Researcher: This site on a HIT domain-containing protein from Actinomycetota mixes greasy phenylalanines with histidines, acidic side chains and exposed backbone. A binder has to cover the hydrophobic surface while satisfying the polar groups it shields from water.

The target is: MDEHWRVAHAFGTALPGWLVLLPRRHVTAIADLTDAEAVGLGVWQVRLSRALHRVTGCAKTYVAQFAEAPGFGHVHFHVIPRAVDLAAESRGPSIFGLLDAAHEVPVAERDALAGRLAAYLAE

The starting nanobody is: QVQLVESGGGVVQPGRSLRLSCAASGFTISTNNIGWYRQAPGKQRELVARIIGMFDITNYADSVKGRFTISRDNSKNTMYLQMNSLKPEDTAVYYCAAAVEVSSPGYEGHWGQGTQVTVSS

Predicted starting complex, target first:
């Protein structure tokens, strides 16, 4: 994380490595980001994608920003590792079906993955 | 507080229909994942149908495709499951469930109390 951005692993997801990239400042539209924040946004999307590729072996990452849920309109970017073997019907927007009440990545697995990502990003 | 309240369960003969309702409060169903799960005696809880709320994408278990239809009325914050051509193997407790956003990095699962559906002669 840096002075403008923070990263968290999402919880309540069935997908290990589902990251959320957030500005530290309260911002509700991408258009309201400063130029300094915009540079950091670009750099972090790439850095996080490289880390996810290395640590999880994903085929690619999805990056998406909506922030439309009532009470959650603060800008946040999903950075989602698309596994090589993810079922075709779950690719694209359907990957959001992995926000699933019945299935959640165990906390220990999530924390171990976050530690590996943090180690990679410190290099 | 998040609440999910199921209704519409009952005892019906094979081949008949039921419509389940799930009234949601404390969150907006149009932007969250919501769905129906069921648990038959001695079996694990299984997904029946869901709506990926943000994209209005529906998923169905293979065992119910073509017979069950999930839908929602966002103005009433209510989800429905139309169950047609019911079979004895559809007998289960049916649960409404949601993955509700609670922070920008996080979601929580919420479940209703369940409603019994029994399909028998």
């Amino acid at each position: 994380m840096d002075e403008h951005w923070r990263v968290a692993h999402a919880f309540g997801t069935a997908l290990p490595g589902w990251l959320v990239l957030l500005p530290r400042r309260h911002v509700t539209a991408i258009a309201d980001l400063t130029d300094a924040e915009a540079v950091g946004l670009g750099v972090w999307q790439v850095r996080l994608s490289r880390a996810l590729h290395r640590v999880t072996g994903c085929a690619k990452t999805y990056v998406a920003q909506f922030a439309e849920a009532p009470g959650f309109g603060h800008v946040h970017f999903h950075v989602i590792p698309r596994a090589v073997d993810l079922a075709a019907e779950s690719r694209g927007p359907s990957i959001f079906g992995l926000l699933d009440a019945a299935h959640e990545v165990p906390v220990a697995e999530r924390d171990a993955l976050a530690g590996r990502l943090a180690a990679y990003l410190a290099e | 507080q998040v609440q999910l309240v199921e209704s519409g369960g009952g005892v019906v003969q094979p081949g008949r229909s039921l419509r389940l309702s799930c009234a949601a409060s404390g969150f907006t169903i149009s932007t969250n994942n919501i769905g129906w799960y069921r648990q038959a005696p001695g079996k694990q809880r299984e997904l029946v149908a869901r709506i990926i709320g943000m994209f209005d994408i529906t998923n169905y278990a293979d065992s119910v495709k073509g017979r069950f239809t999930i839908s929602r009325d966002n103005s009433k914050n209510t989800m429905y499951l139309q169950m047609n051509s019911l079979k004895p193997e559809d007998t289960a407790v049916y649960y409404c469930a949601a993955a509700v956003e609670v922070s920008s990095p996080g979601y929580e699962g919420h479940w209703g109390q369940g409603t019994q559906v029994t399909v028998s002669s």

How do they meet?

Modeller: All structures and binding effects here are computed, not measured. Numbering is sequential along each chain, without an antibody scheme. The binder's CDR2 lies against target Phe66 and the helix around Phe96, CDR1 reaches target Glu68, and CDR3 runs alongside target Phe11.

Researcher: Is the binder likely to gain or lose affinity with Ile52→His and Tyr107→Leu?

Modeller: It is predicted to lose a great deal. In the starting design, our baseline, Ile52 rests on target Ser94, Phe96 and Gly97, while Tyr107 touches target Gly12 and Leu99 and pairs backbones with Phe11. The candidate has no reliable pose, so poorer hydrophobic packing is only an inference.

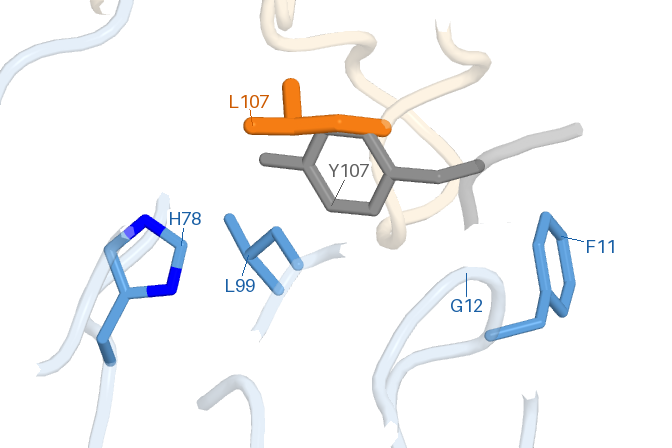
Tyr107→Leu near target Phe11, Gly12 and Leu99, with the old side chain gray, the new one orange and the target blue. Dashes in these pictures mark polar contacts in a single prediction; the discussion ignores those that don't recur across predictions.

Researcher: Is the candidate with Met54→Gly and Gly106→Ser predicted to bind more strongly?

Modeller: No, it is predicted to bind far more weakly, and its placement is uncertain. Glycine removes the side chain covering target Phe66 and Phe96. Serine may also constrain CDR3 where Gly106 grazes target Phe11.

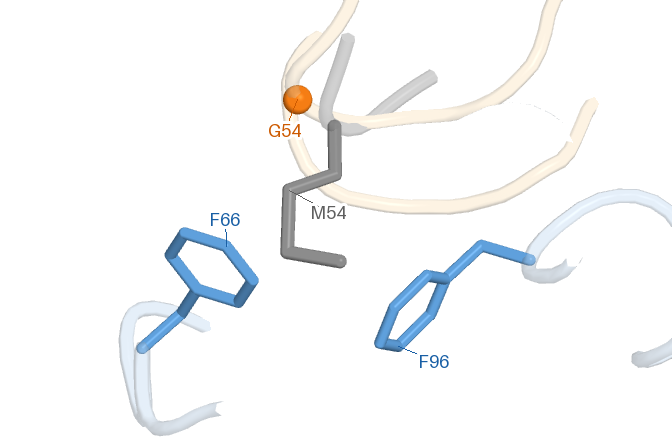
Met54→Gly beside target Phe66 and Phe96.

Researcher: Are Phe55→Tyr and Glu101→Ile likely to strengthen binding?

Modeller: No, they are expected to weaken it sharply. Binder Phe55 nestles among target Phe66, Pro93 and Phe96, and Glu101 leans on target Phe72. Burying a hydroxyl in that nonpolar cluster could be costly, but there is no dependable pose to check.

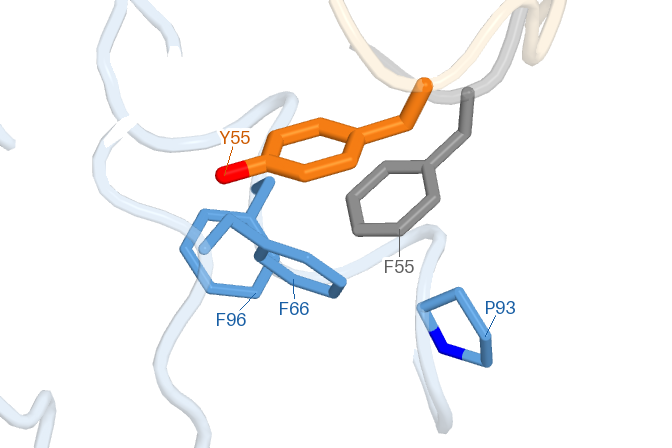
Phe55→Tyr among target Phe66, Pro93 and Phe96.

Researcher: How would you sort Arg50→Leu with Gly106→Tyr: stronger, weaker or unchanged?

Modeller: A much weaker predicted binder, with no settled pose. Arg50 touches target Gly97 and forms a salt bridge with target Asp100, which leucine cannot make. Tyrosine also adds considerable bulk near target Phe11.

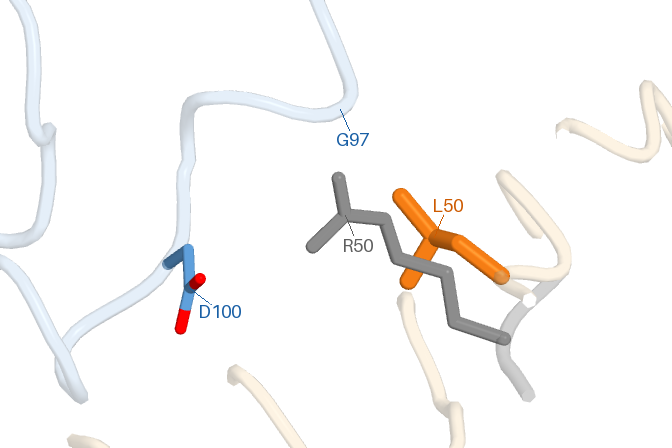
Arg50→Leu near target Gly97 and Asp100.

Researcher: Which describes Asn33→Thr with Gly109→Thr: stronger than the baseline, or weaker?

Modeller: Far weaker in the prediction, with its new contacts unresolved. Asn33 hydrogen-bonds to the backbone of target Phe96 and Leu99, which the shorter threonine may not reach. Gly109 only brushes target Ala101.

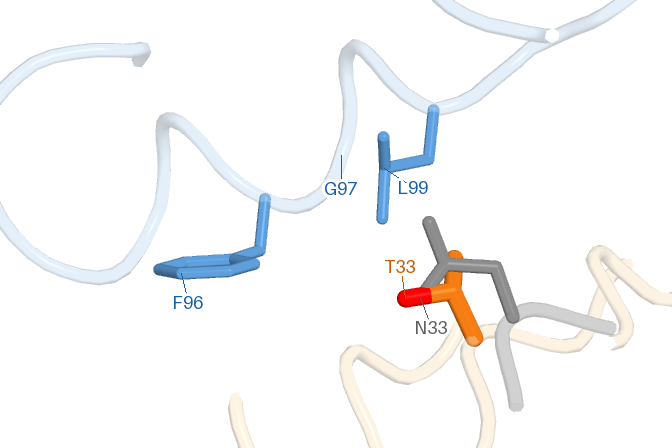
Asn33→Thr beside target Phe96, Gly97 and Leu99.

Researcher: What would you expect Met54→Leu and Glu101→Gln to do to binding?

Modeller: I expect them to strengthen it, and this becomes the baseline. Leu54 keeps target Phe66 and trades Phe96 for Glu68. Gln101 meets target Phe72 as glutamate does, perhaps more comfortably without the charge. Elsewhere, binder Tyr107 gains a backbone hydrogen bond to target Thr13, while binder Thr28 leaves target Pro70. Neither change can take sole credit.

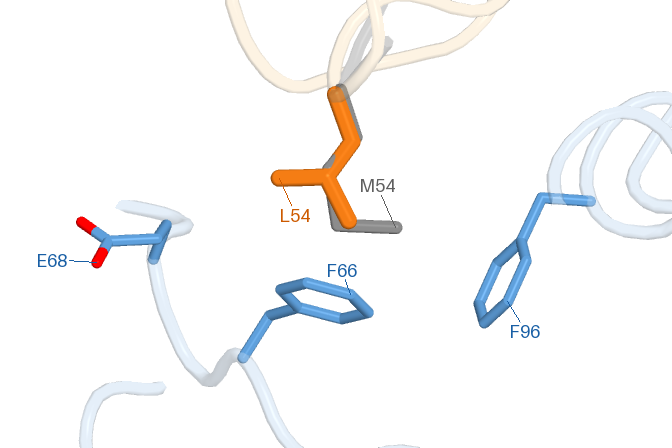
Met54→Leu with target Phe66, Glu68 and Phe96.

Researcher: Is affinity likely to rise or fall with Asn33→Ser and Ala99→Met?

Modeller: It is predicted to fall. Ala99 touches only target Asp100, whereas Met99 also reaches target Gly12, Leu99 and Ala101. But Ser33 gives up the hydrogen bonds to the target backbone and merely skims Phe96, which may outweigh the added packing.

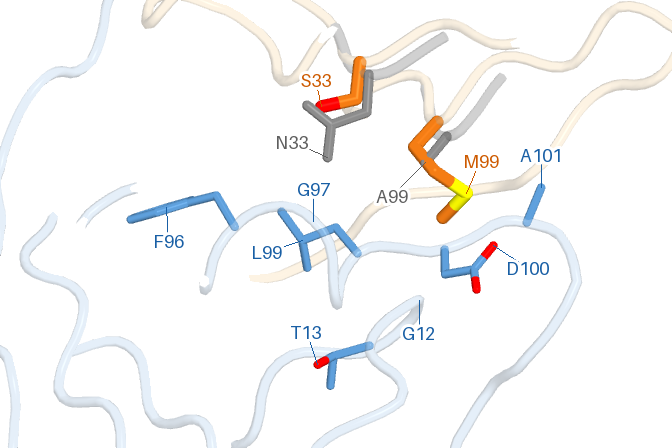
Ala99→Met and Asn33→Ser near target Gly12, Phe96, Leu99 and Asp100.

Researcher: Do Thr31→Ile and Gly106→Phe give tighter predicted binding?

Modeller: No, predicted binding is far weaker. Thr31 sits against target Ala69, and Gly106 lies just at target Phe11. Both replacements are larger, so crowding is plausible, though no trustworthy pose shows it.

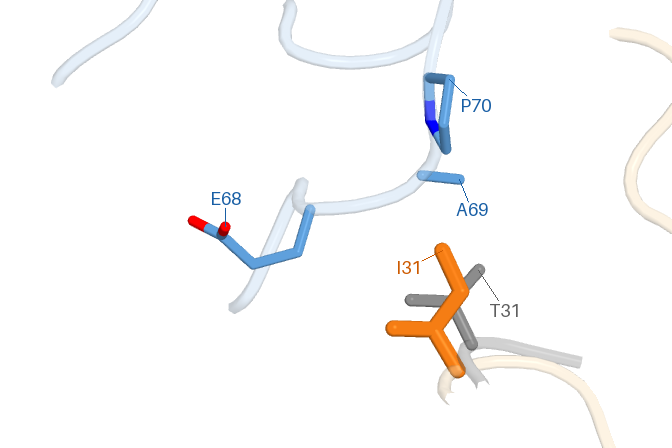
Thr31→Ile beside target Glu68, Ala69 and Pro70.

Researcher: Is Ala99→Met with Pro105→Thr likely to strengthen binding?

Modeller: Yes, that is the prediction, and both enter the baseline. Met99 again extends beyond target Asp100 to Gly12, Leu99 and Ala101, plausibly filling space that alanine leaves empty. Thr105 keeps target Ala8, Val20 and the backbone bond to Phe11, while its packing shifts from Phe11 to Leu22. This suggests Asn33→Ser is the liability in the earlier pairing.

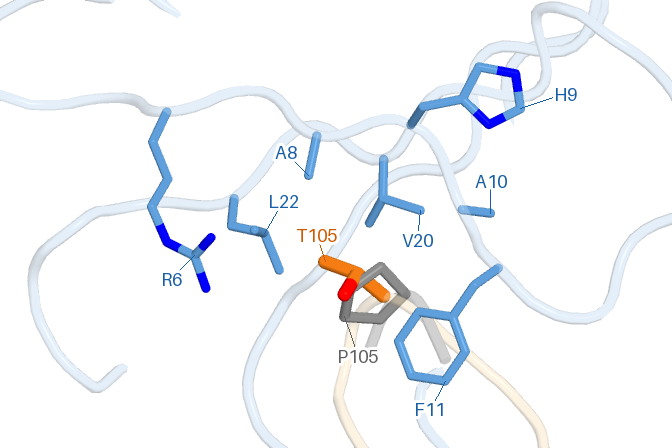
Pro105→Thr with target Ala8, Phe11, Val20 and Leu22.

Researcher: Would Val102→Phe with Tyr107→Lys gain or lose affinity?

Modeller: It is expected to lose heavily, and cannot be placed with confidence. Val102 packs against target Phe11, and Tyr107 against target Leu99. Phenylalanine may be too large for the first contact, and lysine too polar for the second.

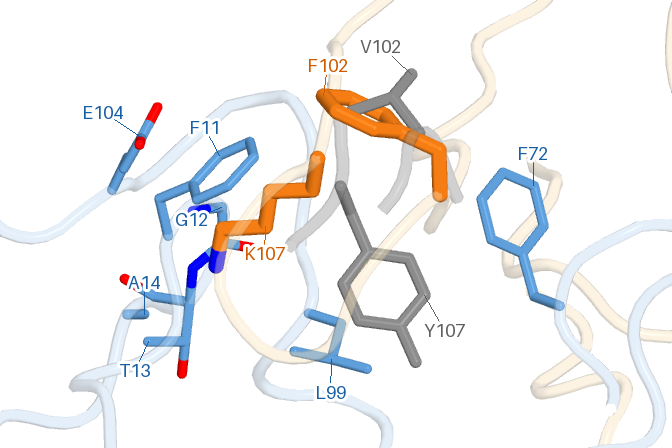
Tyr107→Lys and Val102→Phe overlaid on the baseline pose, near target Phe11, Phe72 and Leu99.

Researcher: Is Asn33→Ser with Gln101→Tyr predicted to bind more strongly?

Modeller: No, its computed binding is much weaker. Tyr101 retains target Phe72, adds Ala69 and hydrogen-bonds to His76, yet Ser33 again loses the bonds to the target backbone. That loss is the recurring suspect, although tyrosine may contribute.

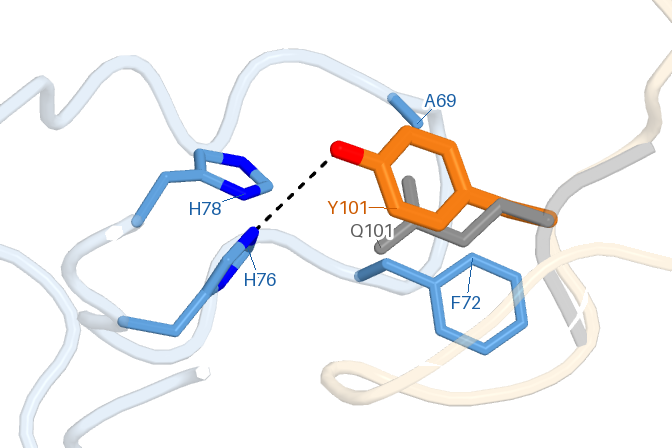
Gln101→Tyr among target Ala69, Phe72 and His76.

Researcher: Where does Ile52→Phe with Phe55→Met belong: stronger, weaker or unchanged?

Modeller: Much weaker, as modelled. Phe52 keeps target Ser94 and Gly97 but loses Phe96, and Met55 keeps target Pro93 and Phe96 but loses Phe66. Both remain hydrophobic, so shape seems to matter here.

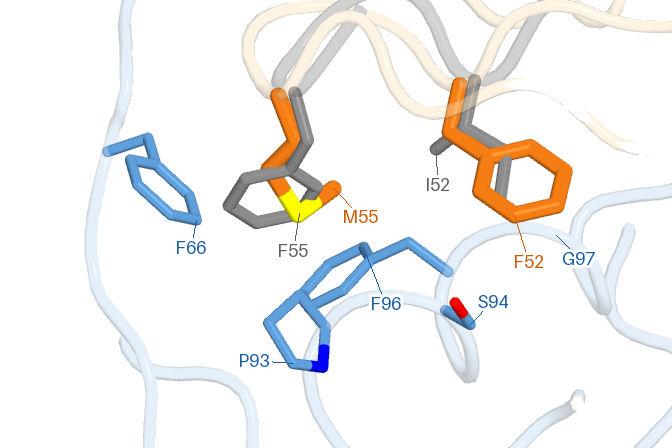
Ile52→Phe and Phe55→Met against target Phe66, Pro93, Ser94 and Phe96.

Researcher: Is the candidate with Arg50→Ser and Ala98→Val a stronger binder than the baseline, or a weaker one?

Modeller: A far weaker one, by prediction. Serine is too short and lacks the charge to replace Arg50's salt bridge with target Asp100. Binder Ala98 hardly reaches target Ala101, so the bridge seems the likelier loss, but the pose is too uncertain to rule out valine.

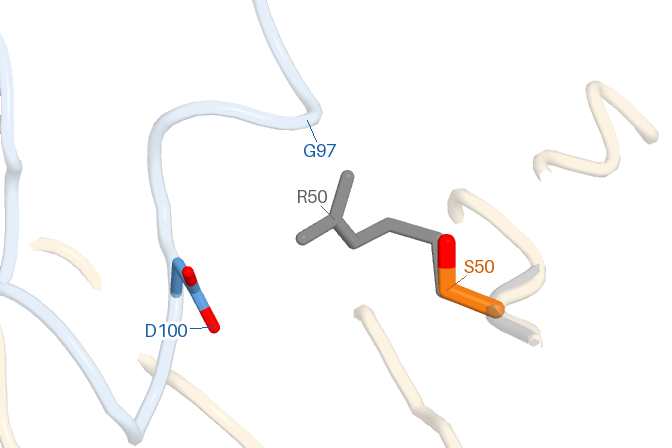
Arg50→Ser overlaid on the baseline pose, near target Gly97 and Asp100.

Researcher: What would you expect from Ser104→Leu with Thr105→Leu?

Modeller: Stronger predicted binding, making this the new baseline. Ser104 touches target His76 and hydrogen-bonds to His74. Leu104 exchanges that bond for packing across target Leu22, Phe72 and both histidines. Leu105 trades target Leu22 for Phe11, keeping Ala8, Val20 and the backbone bond, and binder Ser103 also comes against target Phe11. Together the two changes probably bury more nonpolar surface.

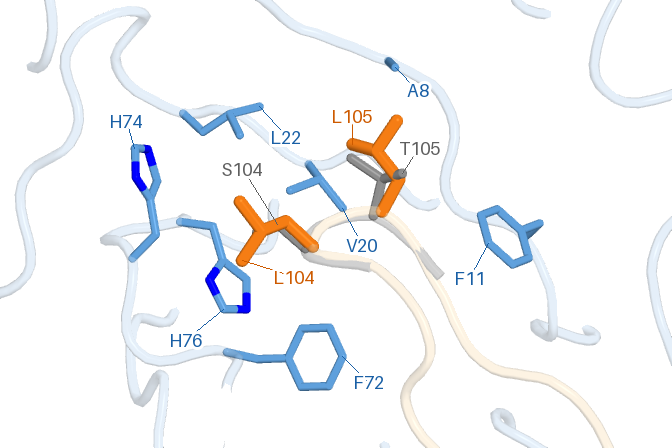
Thr105→Leu and Ser104→Leu among target Phe11, Val20, Leu22, Phe72 and His76.

Researcher: Are Leu104→Pro and Gly106→Ser likely to raise or lower affinity?

Modeller: They are predicted to lower it greatly. Pro104 holds target Leu22 and His76 but lets go of Phe72 and His74. Ser106 now presses on target Phe11, while binder Val102 and Ser103 lose contact with it. Both changes restrict backbone freedom, so they may distort the loop.

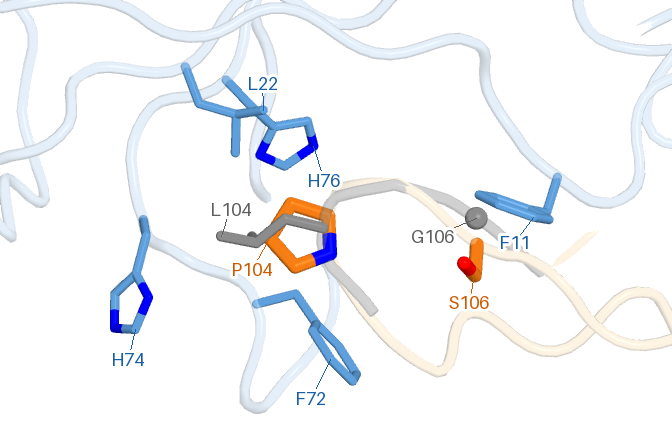
Leu104→Pro and Gly106→Ser near target Phe11, Leu22, Phe72 and His74.

Researcher: Is Arg50→Tyr with Phe55→Ile predicted to bind more tightly?

Modeller: No, modelled binding is far weaker, and no clear pose emerges. Tyrosine offers target Asp100 no positive charge. Isoleucine branches close to the backbone and may fit target Phe66, Pro93 and Phe96 less well than Phe55 does.

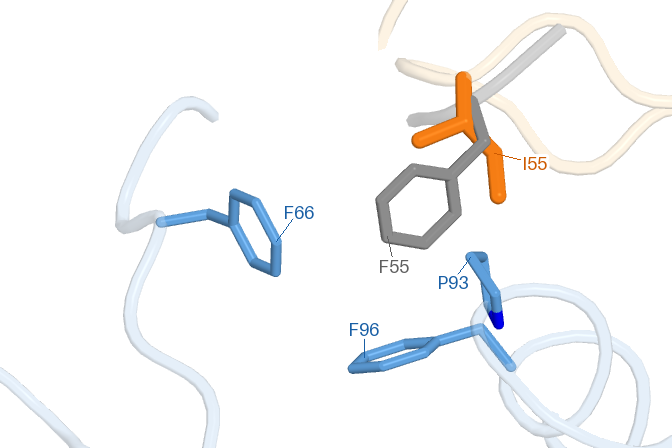
Phe55→Ile overlaid on the baseline pose, among target Phe66, Pro93 and Phe96.

Researcher: Are Phe55→Leu and Leu105→Phe likely to strengthen binding?

Modeller: No, they are predicted to be about neutral, so the baseline stays. Leu55 still meets target Phe66, Pro93 and Phe96. Phe105 adds target Arg6 and Leu22 and stops packing against Phe11, though their backbone bond survives. Both changes may be tolerated, or one may offset the other.

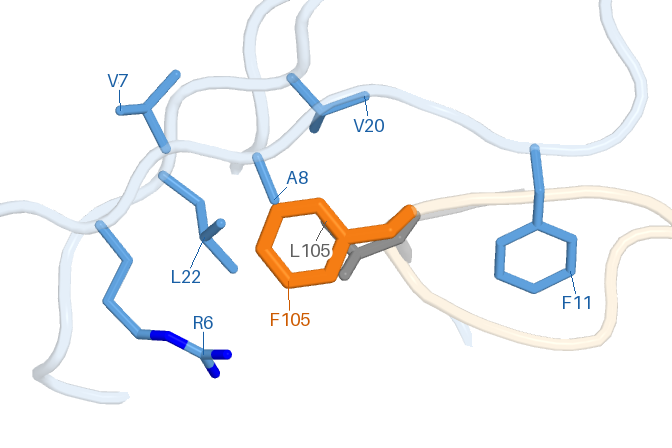
Leu105→Phe among target Arg6, Ala8, Phe11, Val20 and Leu22.

Researcher: How would you class Thr31→Met with Leu54→Arg: stronger, weaker or unchanged?

Modeller: Essentially unchanged in the prediction, and neither change is kept. Met31 loses threonine's contact with target Glu68 and finds no lasting partner. Arg54 keeps target Phe66 but also leaves Glu68, despite their opposite charges. These losses don't explain why predicted binding holds, unless packing on target Glu68 contributes little.

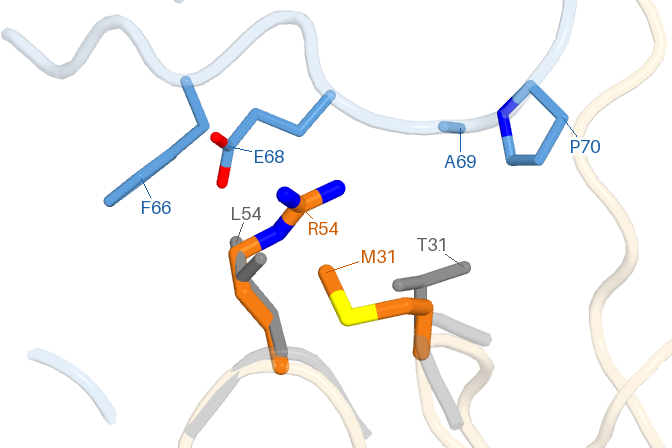
Leu54→Arg and Thr31→Met near target Phe66, Glu68, Ala69 and Pro70.

Researcher: Which design ranks highest overall?

Modeller: The baseline carrying Met54→Leu, Ala99→Met, Glu101→Gln, Ser104→Leu and Pro105→Leu, the last by way of threonine. It is predicted to bind far better than the starting design, with a confidently modelled interface.

Its sequence is: QVQLVESGGGVVQPGRSLRLSCAASGFTISTNNIGWYRQAPGKQRELVARIIGLFDITNYADSVKGRFTISRDNSKNTMYLQMNSLKPEDTAVYYCAAMVQVSLLGYEGHWGQGTQVTVSS

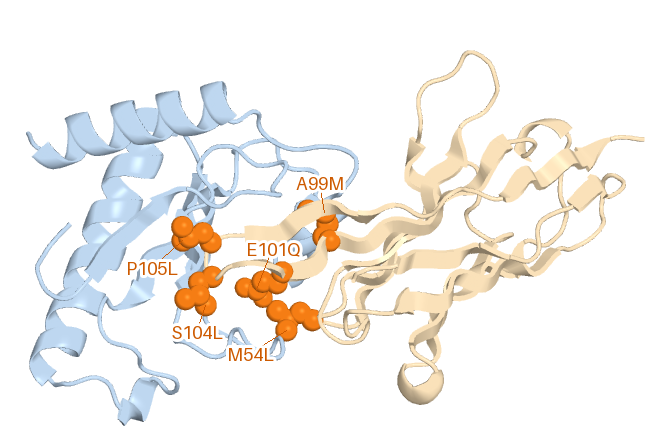
The whole final complex, with the target pale blue, the binder pale orange and the side chains that differ from the start as orange spheres.

Researcher: What does this target want from a binder?

Modeller: The predictions favor two well-fitted hydrophobic patches supported by polar anchors. In CDR2, that means Ile52 against the target's Phe96 helix, phenylalanine or perhaps leucine at 55, and enough side chain at 54 to cover target Phe66. In CDR3, they favor Met99 beside target Leu99, neutral Gln101 at target Phe72, Leu104 spanning target Leu22 and the histidines, and a sizeable nonpolar residue at 105 over target Ala8 and Val20.

The apparent anchors are binder Asn33 on the target backbone, binder Arg50 and Tyr37 on target Asp100, and the backbone bonds from binder positions 105 and 107 to target Phe11. Because the changes come in pairs, each single-position preference is an inference. Still, every candidate that replaces binder Asn33, Arg50, Ile52, Gly106 or Tyr107 ranks lower, so the predictions favor leaving those alone and keeping proline out of position 104.